Client: What are we starting from?

Consultant: A nanobody directed at a GNAT family N-acetyltransferase from Lactobacillaceae. Structures and outcomes here are all computed, so every verdict reflects a predicted interface and none a measured affinity.

Client: The target sequence is: MEIKSSNSLESSVYKDALALRKEVFIMEQGVSLELEVAGEKGPLYFTGYLDELPVATARAFEEEPGVWHIQRVAVKKEHRGQGLASELLNGIEVSARDHKINTLTLGAQDQAQAFYKKLGYQVVGEGFMEAGIAHHRMDKSLLS

The starting nanobody is: EVQLVESGGGLVQAGGSLRLSCVASGITRPRYIMAWYRQPPGNERDWVATIQGRNTYYADSVKGRFTVSRDNAKNTLYLQMNSLEPEDTATYYCWDDGNRIWGQGTLVTVSS

Co-folded model of the target and the binder:
């Protein structure tokens, strides 16, 4: 899978990322387009491609100096179960090291913890509810 | 249950100032991305400002006049609006990115 990134809302990387999020979140959760595009300026967007077809996306923003927070991980329905989310997160990790980031963090749904643990993330702090789903913060140190 | 409640709107003369508040309940710290939107009468909702970690971002139409901030201990997002213009008349909405919700809004009317 080829992974491209951009922080420009005019880029094909962003436009492809937004299209994937609309498929996954609007069709599955009923979120209006206006609400889904809120807060789009700032993050670095990542889109994964198979033969120029966008199939996976995520975004990262600097939560604090040296800390990237990953959000909006989505894989095209027809391509799920093929390790594409892992490949995307590994690509984000490479990019984070190039940007001198020391820690990756995310809010993981509790049911997804085993997936992130296999990638080297660890649960941090107390659980919380977000969008009606139980979550924990999970961190991965890049200082090794 | 997560709820956002905006307040601080009202009628103000052009050139005046208002401070909007958005109190979040049922949300625990920290809120990483929160935003303000506004809906002018008869128009669609427009993005105004975002706070993202320690960074802030503004629409070109409000840069230098509006300041977004938050108090995580109080779960409150603020919008300080200075040098208000009639074009700033709108219902202002607060947005929480994590829960993908917004509140009921607070009306700001700027008279000439």
């Amino acid at each position: 899978m080829e992974i491209k990134s951009s922080n420009s809302l005019e880029s094909s990387v962003y436009k492809d990322a937004l299209a994937l999020r609309k498929e996954v979140f609007i069709m599955e959760q009923g979120v209006s387009l206006e609400l889904e595009v809120a807060g789009e300026k700032g993050p670095l967007y990542f889109t994964g491609y198979l033969d120029e077809l966008p199939v996976a996306t995520a975004r990262a923003f600097e939560e604090e100096p040296g800390v990237w927070h990953i959000q909006r991980v989505a894989v095209k329905k027809e391509h799920r179960g093929q390790g594409l989310a892992s490949e995307l997160l590994n690509g984000i990790e490479v990019s984070a090291r190039d940007h001198k980031i020391n820690t990756l963090t995310l809010g993981a749904q509790d049911q997804a913890q085993a997936f992130y643990k296999k990638l080297g993330y660890q649960v941090v702090g107390e659980g919380f509810m977000e969008a009606g789903i139980a979550h924990h913060r999970m961190d991965k140190s890049l200082l090794s | 249950e997560v709820q956002l409640v905006e307040s601080g709107g009202g009628l103000v003369q052009a050139g005046g100032s208002l401070r909007l508040s958005c109190v979040a309940s049922g949300i625990t710290r920290p809120r990483y991305i929160m935003a303000w939107y506004r809906q002018p009468p008869g128009n669609e909702r427009d993005w105004v400002a975002t706070i993202q970690g320690r960074n802030t971002y503004y629409a070109d139409s409000v840069k230098g006049r509006f300041t977004v901030s938050r108090d995580n201990a109080k779960n409150t997002l603020y919008l300080q609006m200075n040098s208000l213009e009639p074009e700033d008349t709108a219902t202002y909405y607060c947005w929480d990115d994590g829960n993908r919700i917004w509140g009921q809004g607070t009306l700001v009317t700027v008279s000439s």

How does it sit?

Consultant: Numbering runs sequentially along each chain, with no antibody scheme. In CDR1, Tyr32 and Ile33 lie against the target's Phe61, on a strand, and Arg31 pairs with its Glu130. CDR2 covers the target's loop from Lys41 to Pro43. In CDR3, Asp97 forms salt bridges with the target's Arg59 and Arg72, while framework aromatics rest around the target's Ala38.

Client: What does Y57G+D97F do?

Consultant: It ranks far worse than the start, and no reliable pose emerges. Tyr57 in CDR2 gives up the ring that lay on the target's Gly42. Phenylalanine at 97 cannot reproduce aspartate's salt bridges or its hydrogen bond to the target's Gln71. Either loss could matter.

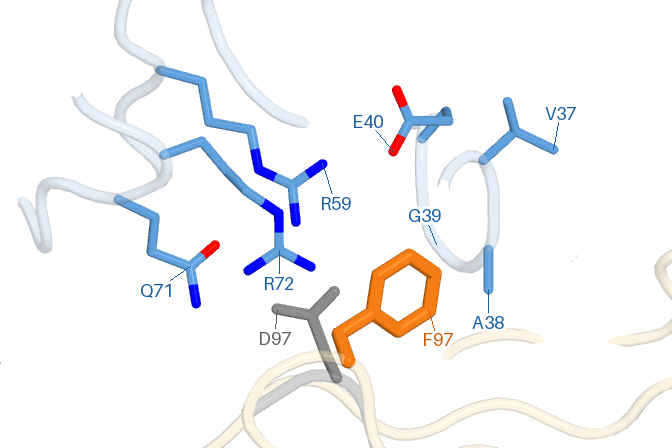
D97F, with the variant laid onto the earlier pose, near target Arg59, Gln71 and Arg72; the old side chain is gray, the new one orange and the target blue. Only one of the repeated predictions is pictured each time, with dashes for its possible hydrogen bonds; the discussion ignores those that don't recur across predictions.

Client: And R29S+Q52M?

Consultant: Computed binding goes up, making this the current lead. Arg29 had no consistent partner, whereas serine settles against the target's Phe128 and Glu130. Nearby, binder Pro30 now meets that Phe128, and Thr28 hydrogen-bonds to the target's Met129 backbone, so a smaller residue may let CDR1 approach. Met52 loses glutamine's bond to the target's Lys41 backbone but still covers its Gly42, Pro43 and Phe61, a suitably nonpolar patch. The credit can't be divided.

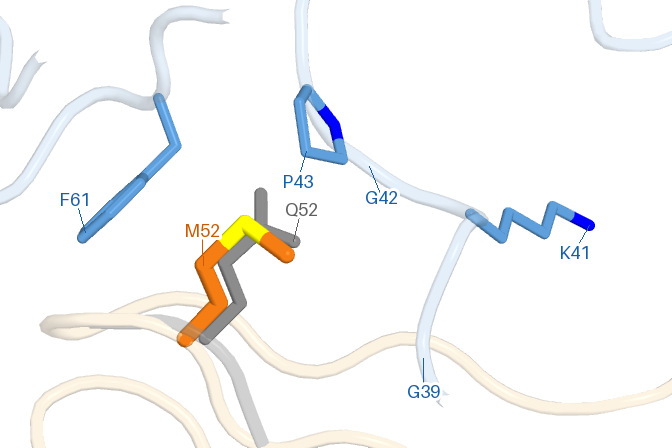
Q52M beside target Lys41, Gly42, Pro43 and Phe61.

Client: How does Y57F+G98S compare with that lead?

Consultant: The modelled interface deteriorates. Phe57 lies on the target's Gly42 as tyrosine did, and position 98 in CDR3 still only grazes the target. However, binder Asn99 loses its hydrogen bond to the target's Ala131 backbone, and both it and Ser29 leave the target's Glu130. Perhaps glycine allows a loop shape that serine disfavors.

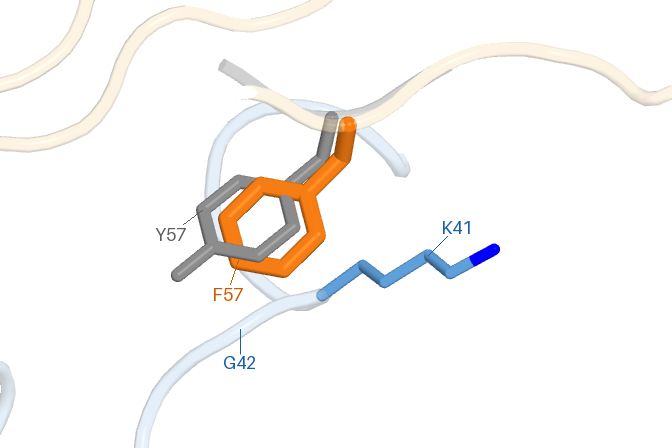
Y57F with target Lys41 and Gly42.

Client: What about Y57V+N99M?

Consultant: That ranks worse. The shorter Val57 has no lasting contact with the target's Gly42. Met99 stays against the target's Glu130, but lacks the amide that plausibly anchored asparagine to the Ala131 backbone, and that bond disappears.

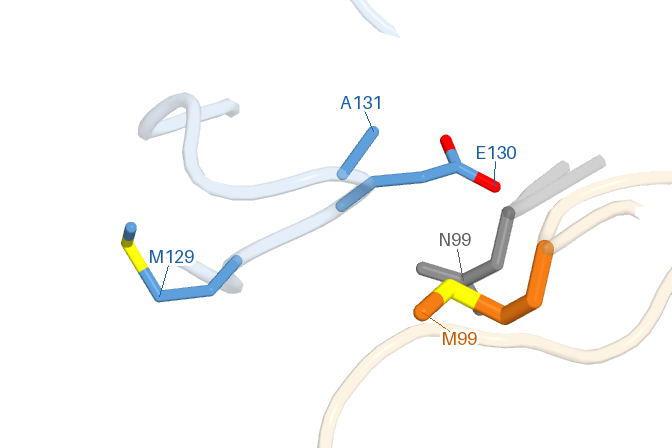
N99M next to target Met129, Glu130 and Ala131.

Client: What happens with Y32T+R54Y?

Consultant: Computed binding is about level, and the lead stays. Tyr32 touched the target's Phe61, Glu63 and His69 and hydrogen-bonded to its Arg137; threonine keeps only Phe61 and Glu63. In CDR2, Arg54 hardly reached the target, but tyrosine lies along its Glu62 to Pro65, with a backbone bond to Glu63. A gain may be cancelling a loss.

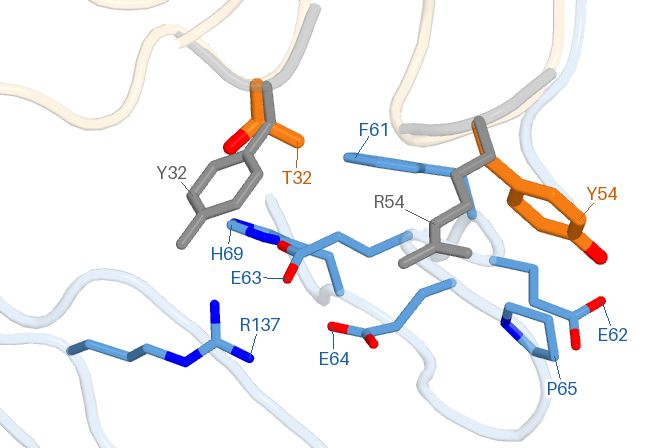
Y32T and R54Y with target Phe61 through Pro65, His69 and Arg137.

Client: And T28S+I33P, both in CDR1?

Consultant: The pair ranks worse. Ser28 drops threonine's bond to the target's Met129 backbone. Pro33 still meets the target's Phe61, but binder Tyr32 shifts off Phe61 and Glu63 toward Phe128. Proline's constrained backbone may reshape the loop, and a new salt bridge from binder Arg31 to target Glu64 doesn't compensate.

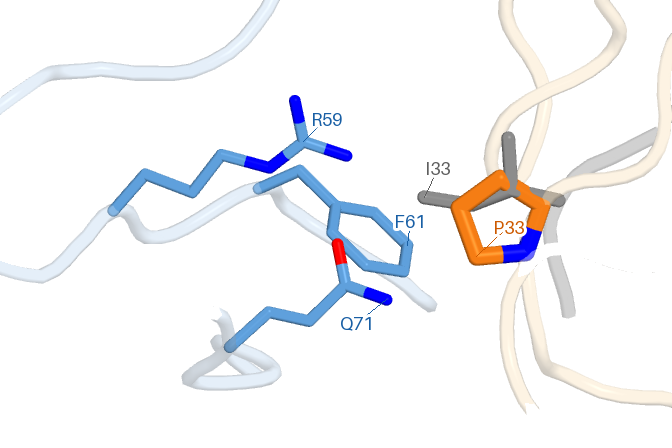
I33P near target Arg59, Phe61 and Gln71.

Client: How does Y32L+G98K fare?

Consultant: Computed binding goes down. Leu32 keeps tyrosine's packing partners but cannot hydrogen-bond to the target's Arg137. Lys98 rests against the target's Glu130 without forming a salt bridge. Meanwhile binder residues 28 to 30 lose contacts along the target's Phe128 to Glu130 strand, possibly because lysine crowds them.

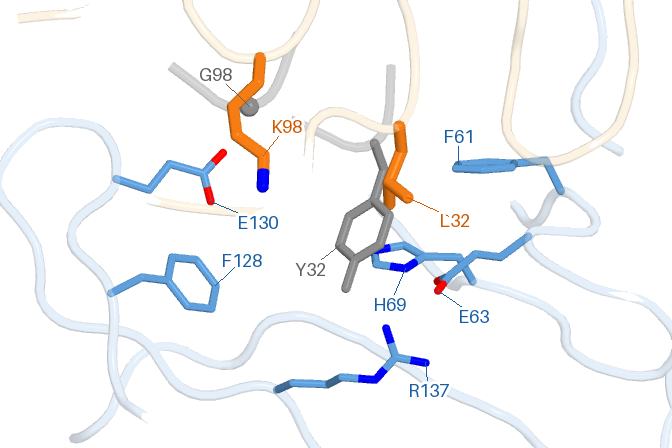
Y32L and G98K with target Phe61, Glu63, His69, Glu130 and Arg137.

Client: What of I33M+N99Q?

Consultant: Here the modelled interface deteriorates. Methionine leaves the target's Phe61, where branched Ile33 rested, and merely brushes other residues. Gln99, a carbon longer than asparagine, bonds to the target's backbone at Met129 instead of Ala131. Similar chemistry apparently doesn't guarantee a similar fit.

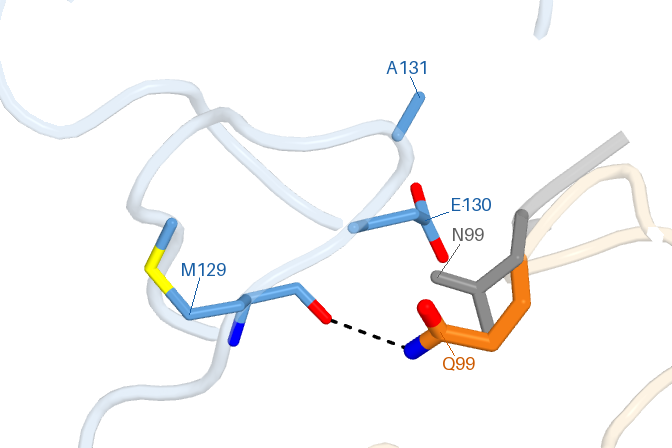
N99Q beside target Met129, Glu130 and Ala131.

Client: And T28I+P30L?

Consultant: Computed binding goes down sharply, with no trustworthy pose to inspect. Isoleucine lacks the hydroxyl of Thr28, which bonded to the target's Met129 backbone, and leucine lacks the rigid ring that Pro30 set against its Phe128. I infer that this stretch needs shape more than hydrophobic bulk.

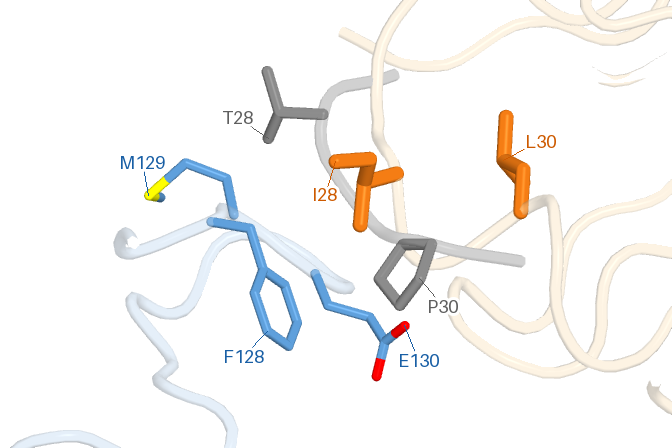
T28I and P30L, with the variant laid onto the earlier pose, near target Phe128, Met129 and Glu130.

Client: What does R54Y+R100T give?

Consultant: It ranks better and becomes the current lead. Tyr54 again spans the target's Glu62 to Pro65, now hydrogen-bonding to Glu62. In CDR3, Arg100 had a salt bridge with the target's Glu36 but sat near its positive Arg72. Threonine gives up both the attraction and the repulsion, and touches the target's Leu33. Binder Trp47 also takes over from Tyr37 at the target's Ala38 and Gly39. Either substitution, or both, could drive the gain.

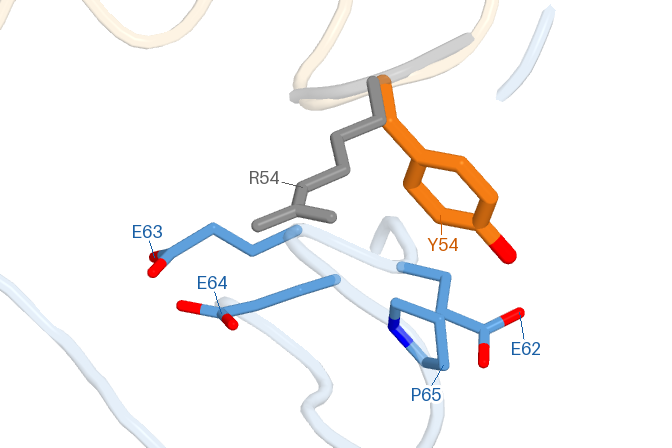
R54Y along target Glu62, Glu63, Glu64 and Pro65.

Client: From there, G98T+T100E?

Consultant: The modelled interface deteriorates. Glu100 might seem a partner for the target's Arg72, yet it scarcely reaches it and forfeits threonine's contact with Leu33. Thr98 adds little over glycine, while binder Thr28, Ser29 and Asn99 lose contacts at the target's Met129 and Glu130.

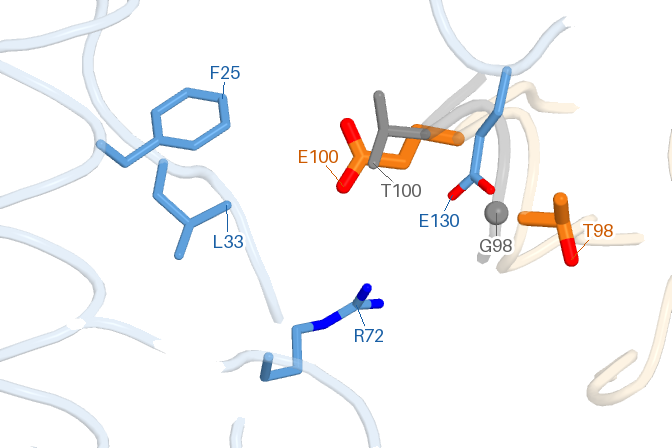
T100E and G98T with target Leu33, Arg72 and Glu130.

Client: How about Y32V+Y54D?

Consultant: It ranks much worse. Val32 no longer reaches the target's His69 or Arg137. Asp54 surrenders most of tyrosine's packing and puts a negative charge beside the target's Glu64, in a run of glutamates. Repulsion probably contributes, with nothing to offset the smaller residue at 32.

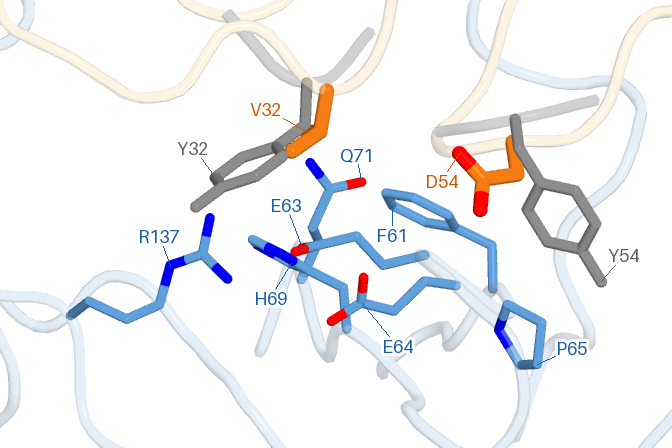
Y54D and Y32V with target Phe61, Glu63, Glu64, His69 and Arg137.

Client: And P30K+D97Y?

Consultant: There is a large drop in computed binding. Lys30 abandons proline's contact with the target's Phe128 and brings a positive charge near its Arg137. Tyr97 hydrogen-bonds to the target's Arg59 and Arg72, but a neutral side chain cannot replace aspartate's salt bridges. Both look like electrostatic costs.

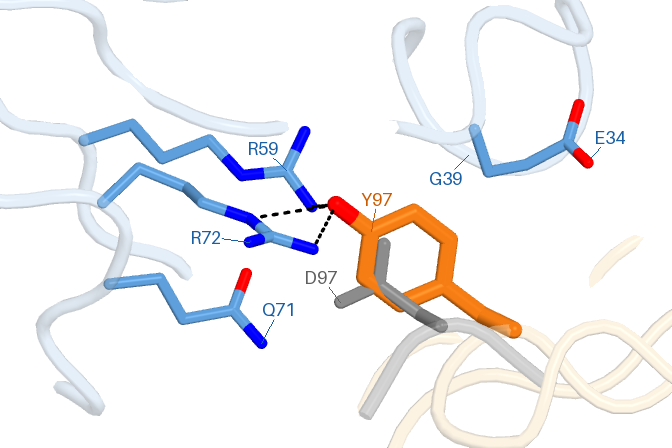
D97Y among target Glu34, Gly39, Arg59, Gln71 and Arg72.

Client: What happens with Y32R+Y58L?

Consultant: The modelled interface deteriorates badly. Arg32 gains a salt bridge with the target's Glu63 but loses His69 and Arg137, and binder Thr28 and Ser29 lose contacts too. In CDR2, Tyr58 only skimmed the target's Lys41, and leucine has no regular partner. A new salt bridge evidently needn't improve the whole.

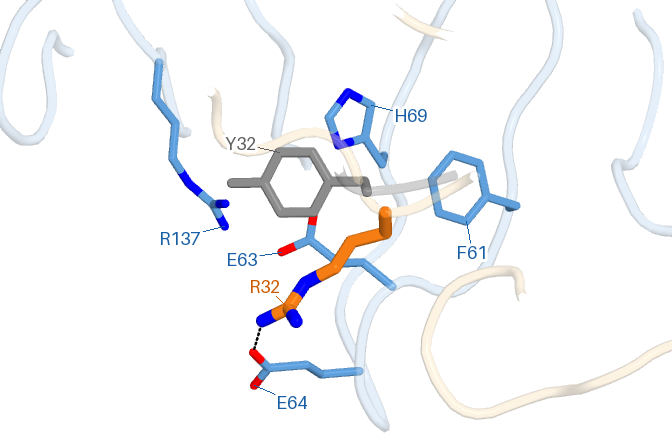
Y32R with target Phe61, Glu63, His69 and Arg137.

Client: What about T28Y+S29W?

Consultant: Computed binding goes down steeply. Tyr28 keeps none of threonine's contacts. Trp29 lies on the target's Phe128 and Met129 but leaves Glu130, and binder Pro30 comes off Phe128. These large rings probably don't fit where the smaller residues tucked in.

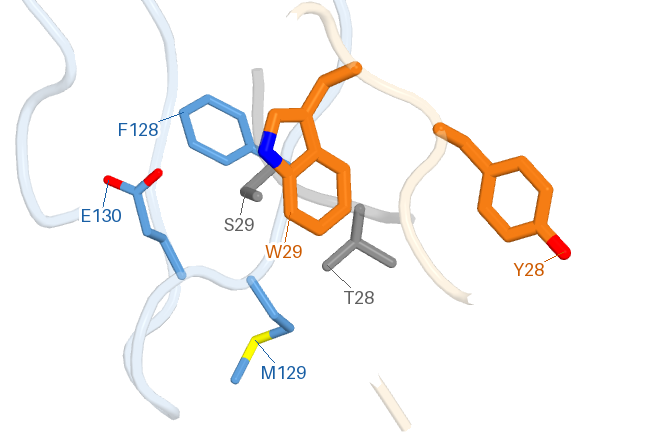
S29W and T28Y, with the old binder laid onto the new pose, near target Phe128, Met129 and Glu130.

Client: And Y57L+N99Q?

Consultant: This ranks far worse. Leu57 makes only glancing contact with the target's Gly42, which may suit a flat ring better. Gln99 again misses asparagine's bond to the target's Ala131 backbone, and this time finds no substitute.

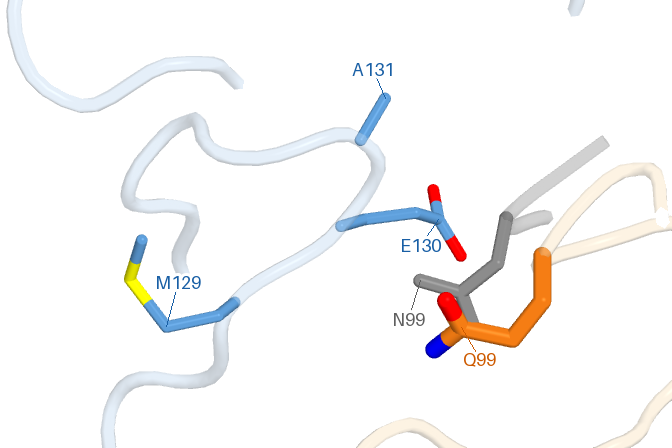
N99Q near target Met129, Glu130 and Ala131.

Client: How does P30I+Y54F do?

Consultant: Computed binding goes down. Ile30 loses proline's place on the target's Phe128. Phe54 retains much of tyrosine's packing but, with no hydroxyl, drops the hydrogen bond to the target's Glu62, along with the Glu63 contact. The cost can't be assigned to either alone.

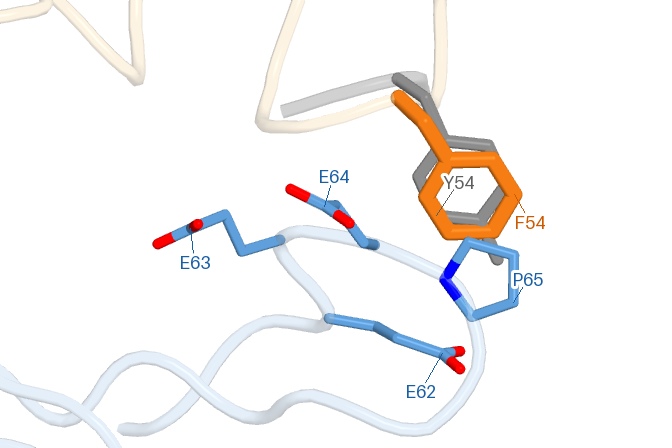
Y54F along target Glu62 through Pro65.

Client: And Y32H+Y54H?

Consultant: The modelled interface improves, and this becomes the current lead. His32 keeps the packing on the target's Phe61, Glu63 and His69, without the Arg137 bond. His54 lies on the target's Glu62, Glu64 and Pro65, trading the Glu62 hydrogen bond for a backbone bond with Glu63. Binder Trp47 gains a backbone bond to the target's Glu36. Compact polar rings may suit this acidic surface, though the contacts don't clearly explain the gain.

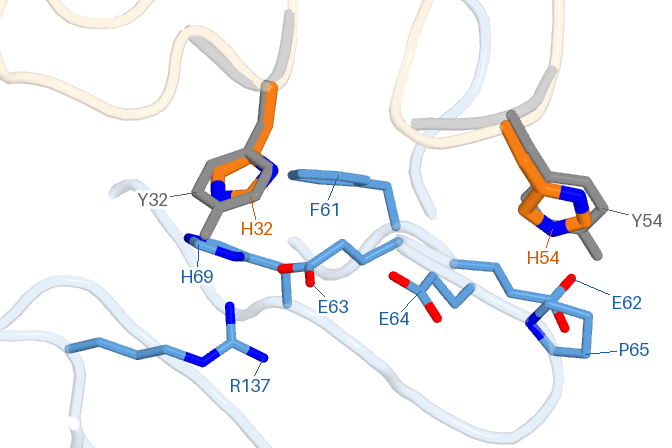
Y54H and Y32H with target Phe61 through Pro65, His69 and Arg137.

Client: Which design is best overall?

Consultant: That one, carrying R29S+Y32H+Q52M+R54H+R100T. It ranks far better than the start, and its interface is predicted with confidence.

Its sequence is: EVQLVESGGGLVQAGGSLRLSCVASGITSPRHIMAWYRQPPGNERDWVATIMGHNTYYADSVKGRFTVSRDNAKNTLYLQMNSLEPEDTATYYCWDDGNTIWGQGTLVTVSS

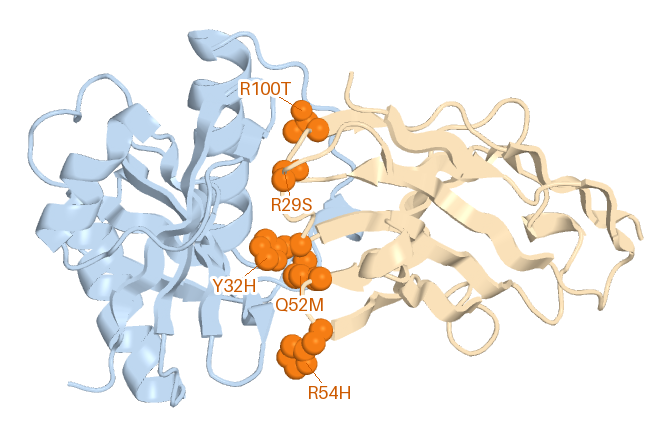
The final complex, with the target pale blue, the binder pale orange and side chains that differ from the start as orange spheres.

Client: So what does this target want from a binder?

Consultant: The predictions favor compact Thr28, Ser29 and Pro30 against the target's Phe128 to Glu130 strand. Around its Phe61 they favor histidine at binder position 32, isoleucine at 33 and methionine at 52. A polar ring at 54 suits its glutamate run, and Tyr57 and Trp47 cover its Ala38 to Gly42 region. In CDR3 they favor negative Asp97 facing the target's Arg59 and Arg72, glycine at 98, Asn99 bonding to its Ala131 backbone, and a small neutral residue at 100.

They disfavor bulk at binder positions 28 to 30, any side chain tried at 98, aliphatic replacements at 57, losing the charge at 97, and like charges beside the target's Glu64 or Arg137. Since the substitutions came in pairs, each single-position preference remains an inference.